A nanobody against a Sphingobium DUF1330 domain-containing protein

The starting design was a 113-residue nanobody (VHH) that sat against helix and strand residues of a DUF1330 domain-containing protein from an unclassified Sphingobium. All structures and binding effects described here were computed, not measured.

Target sequence: MTIYIVSAMDKHDERLYAEYEADAHATFAGHDDIEILAISDHVRAIEGEPPGQRMVLIRAADEAAFDRWYHSPAYQAAKAKRLAASHARFTVMLD

Starting design: QVQLQESGGGLVQPGGSLRLSCAASGTVKLQSTWGWYRQAPGKERELVASIVLAGITKYAESVEGRFTISRDNVKNTLYLQMNSLKPEDTAMYYCRDEDSDSWGQGTQVTVSS

Residues are numbered sequentially along each chain, not by an antibody scheme. In the binder's CDR1 loop, Lys29 lay against target Glu35, and Leu30 against Ile36 and Ala38. Binder Gln31 touched target Phe28 and Glu35, hydrogen-bonded to the backbone of Ile34 and Ile36, and used its own backbone to hydrogen-bond to His25. In CDR2, Val52 met target His25, Leu53 met His25 and Ile39, Ala54 met Ile39, and Ile56 met Glu21. Each design was made from and compared with the best so far, called the parent.

1. Mutating binder glycine 55 to aspartate was predicted to improve binding. Glycine had made no steady contact, whereas aspartate formed a salt bridge with target Arg54. That attraction apparently outweighed both the nearby negative charges of target Glu21 and Asp41 and the loss of binder Ala54's contact with Ile39. This design became the parent.

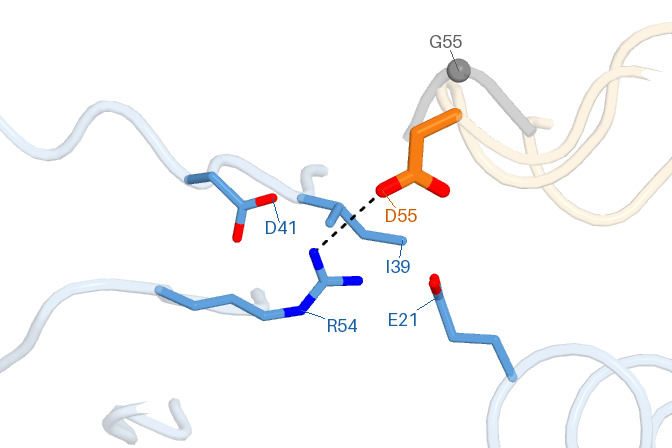
Glycine 55 to aspartate, with the old residue gray, the new side chain orange, and target Glu21, Ile39, Asp41 and Arg54 blue. Dashes in these pictures mark polar contacts in a single prediction; the text counts only contacts that most of the models share.

2. With leucine 30 to isoleucine, leucine 53 to serine and aspartate 55 to glutamate, the modelled interaction got far weaker. No reliable pose emerged. Small, polar serine may have forfeited leucine's packing against target His25 and Ile39, but the three effects could not be separated.

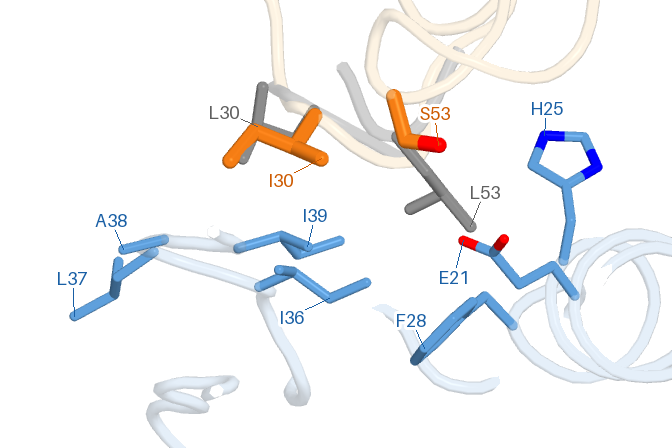
Leucine 30 to isoleucine and leucine 53 to serine, near target His25, Ile36, Ala38 and Ile39.

3. Threonine 33 to valine, together with leucine 53 to phenylalanine, left predicted binding about the same. Valine rested on target His25, which threonine had only grazed. The phenylalanine ring added target Glu21, Ala24, Phe28 and Ile36 to leucine's contacts, and binder Ile56 reached Ala18. However, binder Gln31 lost its hydrogen bond to His25 and its contact with Glu35, perhaps cancelling the gains. The parent was kept.

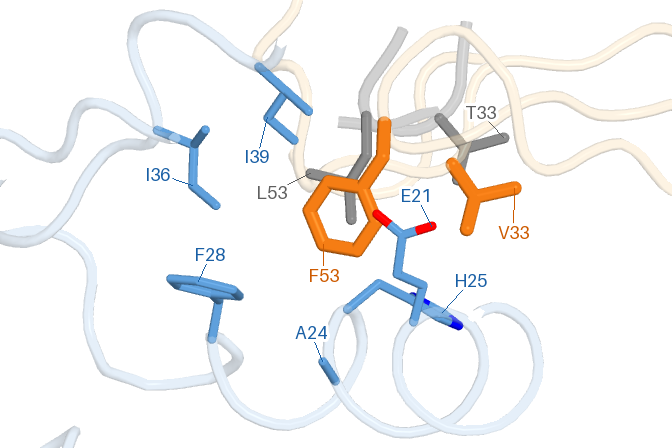
Threonine 33 to valine and leucine 53 to phenylalanine, near target Ala24, His25, Phe28 and Ile39.

4. Pairing leucine 53 to phenylalanine with isoleucine 56 to leucine was predicted to boost binding greatly. Phe53 kept target His25 and Ile39 and added Glu21 and Phe28, while Leu56 touched Ala22 as well as Glu21. An aromatic ring plausibly suited this largely aromatic and nonpolar patch, and this time binder Gln31 kept its contacts. Neither mutation was tested alone, and both passed into the new parent.

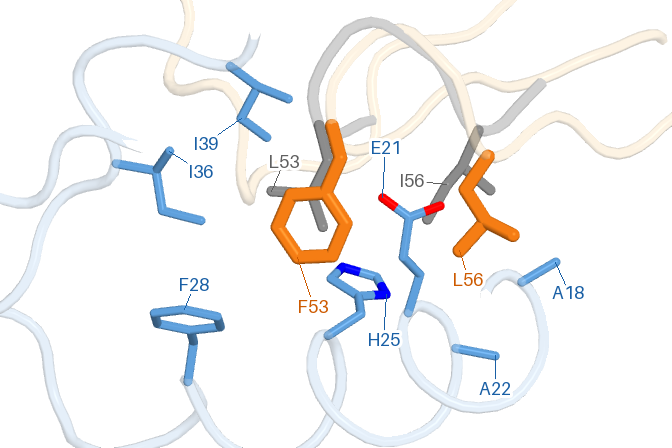
Leucine 53 to phenylalanine and isoleucine 56 to leucine, near target Glu21, Ala22, His25 and Phe28.

5. In CDR3, glutamate 98 to aspartate and aspartate 99 to lysine were expected to leave affinity essentially unchanged. Neither position held a steady target contact before or after, which may explain why even a charge reversal mattered little. The parent stayed.

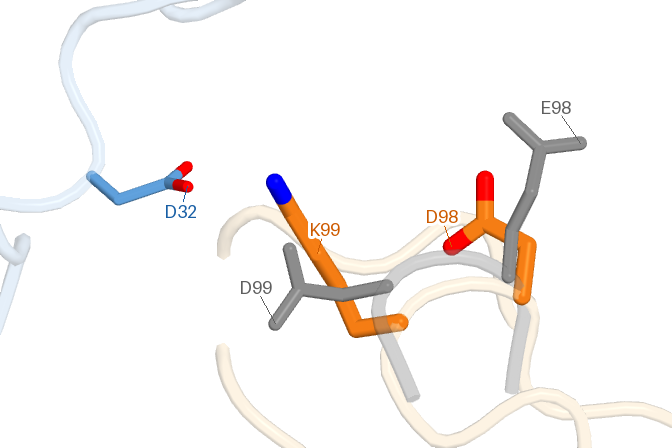
Glutamate 98 to aspartate and aspartate 99 to lysine, with target Asp32.

6. A design carrying glutamate 98 to aspartate and serine 100 to threonine was roughly level with the parent by the score. These conservative CDR3 mutations neither made nor broke a lasting target contact, and the design was set aside.

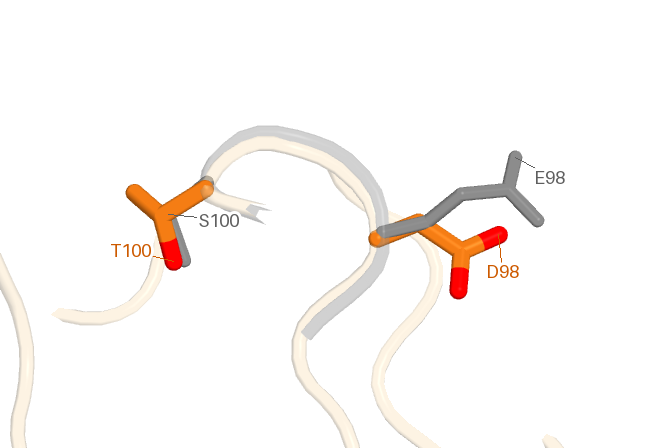
Glutamate 98 to aspartate and serine 100 to threonine, with no target residue near enough to draw.

7. Alanine 54 to valine with serine 100 to threonine was predicted to impair binding severely. Valine reached target Ile39, which the parent's alanine did not, while position 100 still had no steady partner. These contacts did not explain the loss.

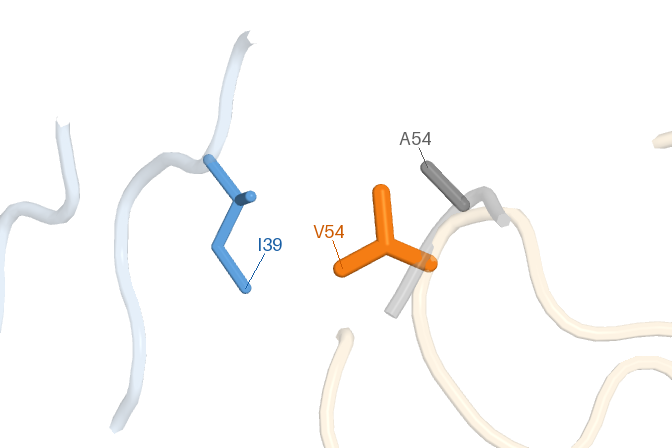
Alanine 54 to valine, beside target Ile39.

8. Threonine 33 to tyrosine and leucine 56 to phenylalanine were expected to reduce affinity sharply, and the binder could not be placed with confidence. In the parent, Thr33 hydrogen-bonded to target His25, and Leu56 lay against Glu21 and Ala22. One or both rings may have been too bulky for this helical surface.

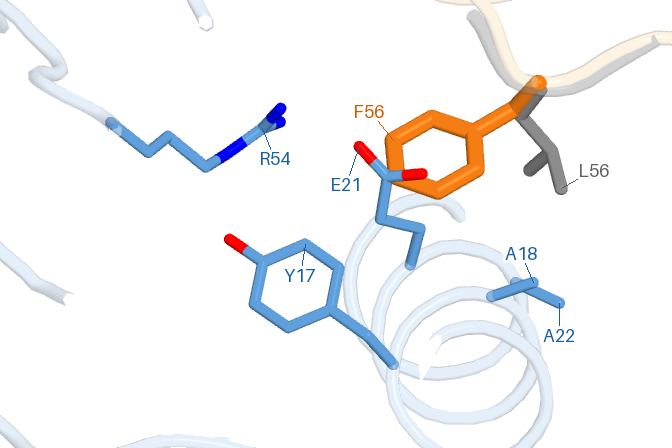
Leucine 56 to phenylalanine, laid onto the parent's pose near target Ala18, Glu21 and Ala22.

9. After glutamine 31 to tryptophan and phenylalanine 53 to lysine, the modelled interaction got much weaker, with no dependable pose. Tryptophan probably could not reproduce glutamine's hydrogen bonds to the target backbone at Ile34 and Ile36, and lysine brought a charge to a position that had faced Phe28 and Ile39. Either could have been responsible.

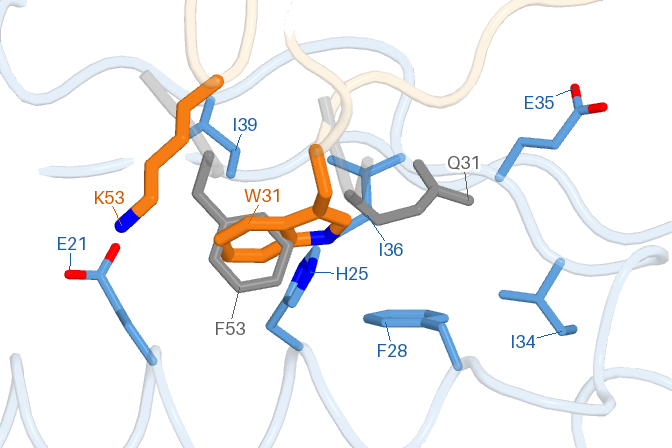
Glutamine 31 to tryptophan and phenylalanine 53 to lysine, near target Phe28, Ile34, Ile36 and Ile39.

10. Combining serine 32 to aspartate, phenylalanine 53 to valine and aspartate 55 to alanine gave a design far inferior by the score. Its placement was uncertain. Ser32 had lacked a steady contact, so the likelier causes were removal of the ring at 53 and of the charge that paired with target Arg54.

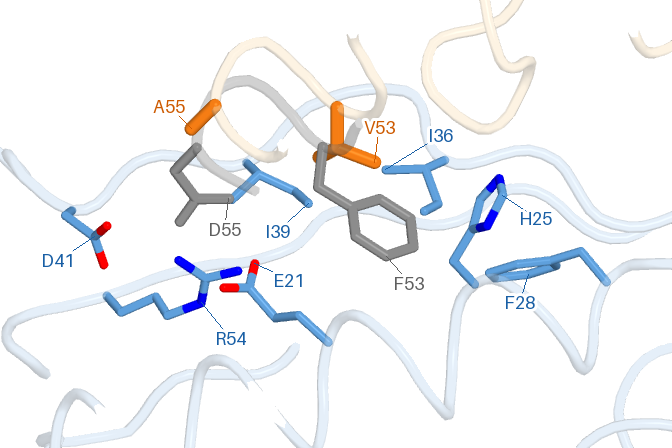
Phenylalanine 53 to valine and aspartate 55 to alanine, near target His25, Phe28, Ile39 and Arg54.

11. Alanine 54 to valine alone was predicted to diminish binding greatly. Valine again gained a contact with target Ile39, leaving the loss unexplained. This mutation could therefore have accounted for design 7, and an added nonpolar contact was evidently no guarantee of progress.

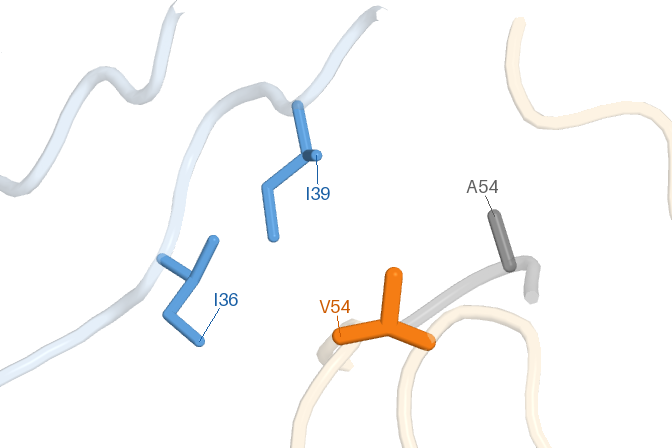
Alanine 54 to valine, near target Ile36 and Ile39.

12. Lysine 29 to valine and leucine 30 to threonine were expected to reduce affinity by a wide margin, and no trustworthy pose was found. Lys29 had lain along target Glu35, while Leu30 covered Ile36, Ala38 and Ile39. The shorter, beta-branched replacements may have failed to reach these strand residues.

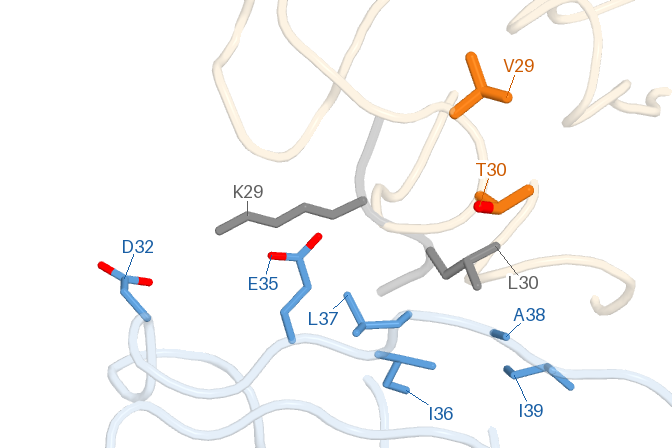
Lysine 29 to valine and leucine 30 to threonine, laid onto the parent's pose near target Glu35, Ile36 and Ala38.

13. The single mutation phenylalanine 53 to arginine was predicted to impair binding severely, leaving the binder's position unresolved. A flexible, charged side chain was presumably a poor substitute for a ring against target His25, Phe28 and Ile39, even with acidic Glu21 nearby.

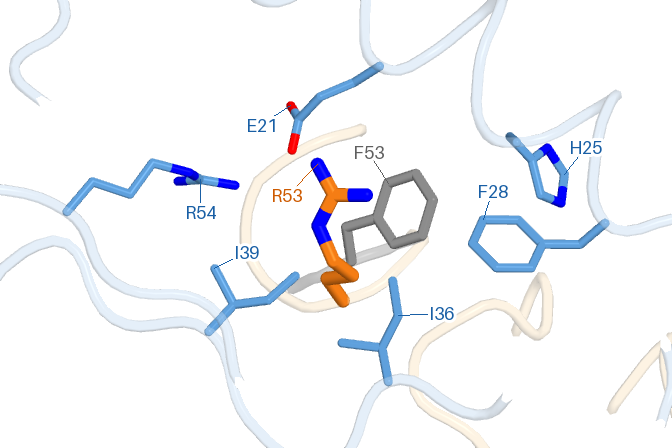
Phenylalanine 53 to arginine, laid onto the parent's pose near target Glu21, His25, Phe28 and Ile39.

14. With glutamine 31 to methionine and phenylalanine 53 to tryptophan, the modelled interaction got weaker. Methionine retained the backbone hydrogen bond to target His25 but, lacking a side-chain amide, lost those to Ile34 and Ile36. Tryptophan kept phenylalanine's partners and added Ile36. The missing hydrogen bonds were a plausible cause, although the larger ring may have contributed.

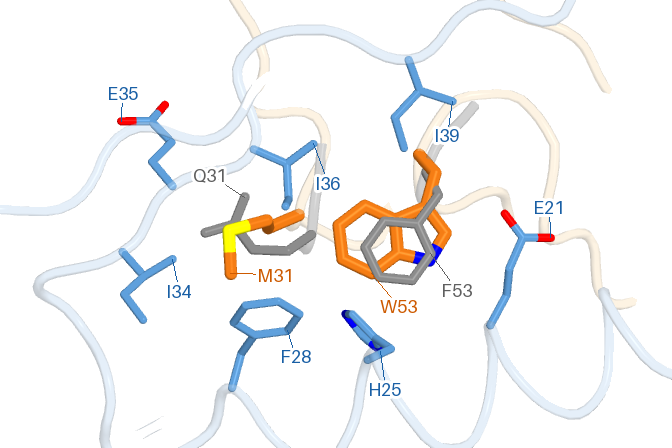
Glutamine 31 to methionine and phenylalanine 53 to tryptophan, near target His25, Phe28, Ile34 and Ile36.

15. Leucine 56 to tyrosine was inferior by the score. Tyrosine added target Ala18 to leucine's contacts, and binder Phe53 gained Ala24. As in design 3, though, binder Gln31 lost its hydrogen bond to His25 and its contact with Glu35, suggesting that the added bulk shifted the binder at CDR1's expense.

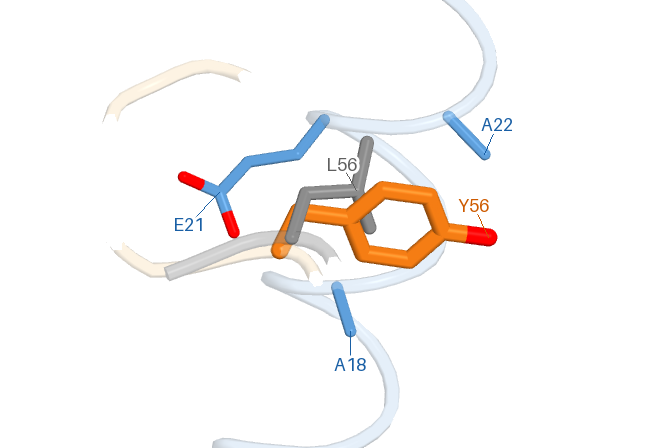
Leucine 56 to tyrosine, near target Ala18, Glu21 and Ala22.

16. Together, alanine 54 to valine, glutamate 98 to aspartate and aspartate 99 to lysine were expected to enhance affinity. Valine gained target Ile39, while the CDR3 pair still made no steady contact. The valine alone had fared far worse and the pair had been neutral, so the benefit appeared to need the combination, for reasons the contacts did not reveal. This design became the parent.

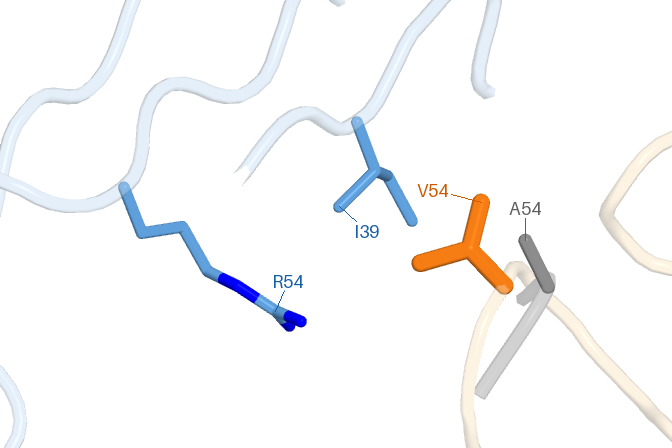
Alanine 54 to valine, near target Ile39 and Arg54.

17. Leucine 56 to histidine was predicted to diminish binding greatly. Like tyrosine, histidine touched target Ala18 as well as Glu21 and Ala22. A flat, partly polar ring may have fitted this helical surface less well than leucine did.

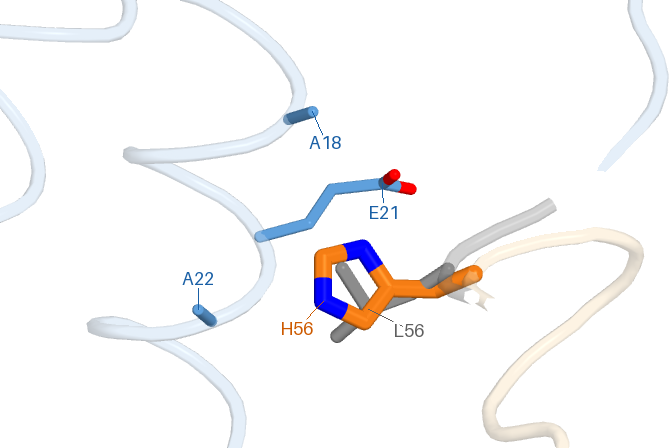
Leucine 56 to histidine, near target Ala18, Glu21 and Ala22.

Design 16 was the best overall, far superior to the start by the score and with a confidently predicted interface. Its mutations had introduced Phe53, Val54, Asp55, Leu56, Asp98 and Lys99.

Final design: QVQLQESGGGLVQPGGSLRLSCAASGTVKLQSTWGWYRQAPGKERELVASIVFVDLTKYAESVEGRFTISRDNVKNTLYLQMNSLKPEDTAMYYCRDDKSDSWGQGTQVTVSS

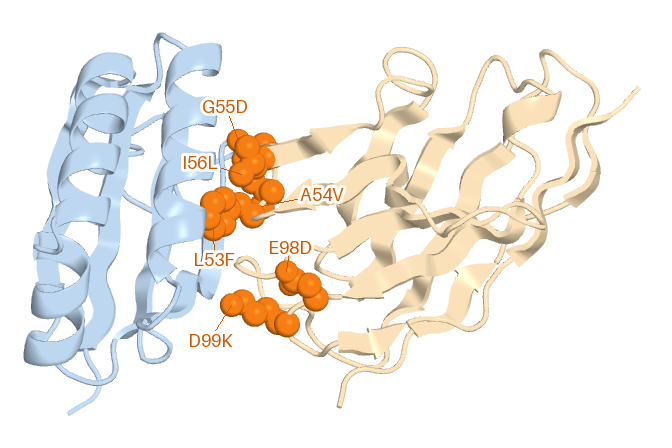
The final complex, with the target pale blue, the binder pale orange and side chains that differ from the start as orange spheres.

Against this target, the predictions favored an interface carried by CDR1 and CDR2. In CDR1, that meant a nonpolar leucine at 30 over target Ile36, Ala38 and Ile39, and a glutamine at 31 to hydrogen-bond to the strand backbone, though neither was changed alone. In CDR2, alongside Val52, it meant phenylalanine at 53 against target His25, Phe28 and Ile39, aspartate at 55 facing Arg54, and an aliphatic leucine at 56 against Glu21 and Ala22. Valine at binder position 54 was favored only in company with Asp98 and Lys99. The predictions argued against positive charge at 53 and rings at 56 and, less certainly, against small side chains at 53, shorter ones at 29 and 30, and losing the hydrogen bonds of Gln31.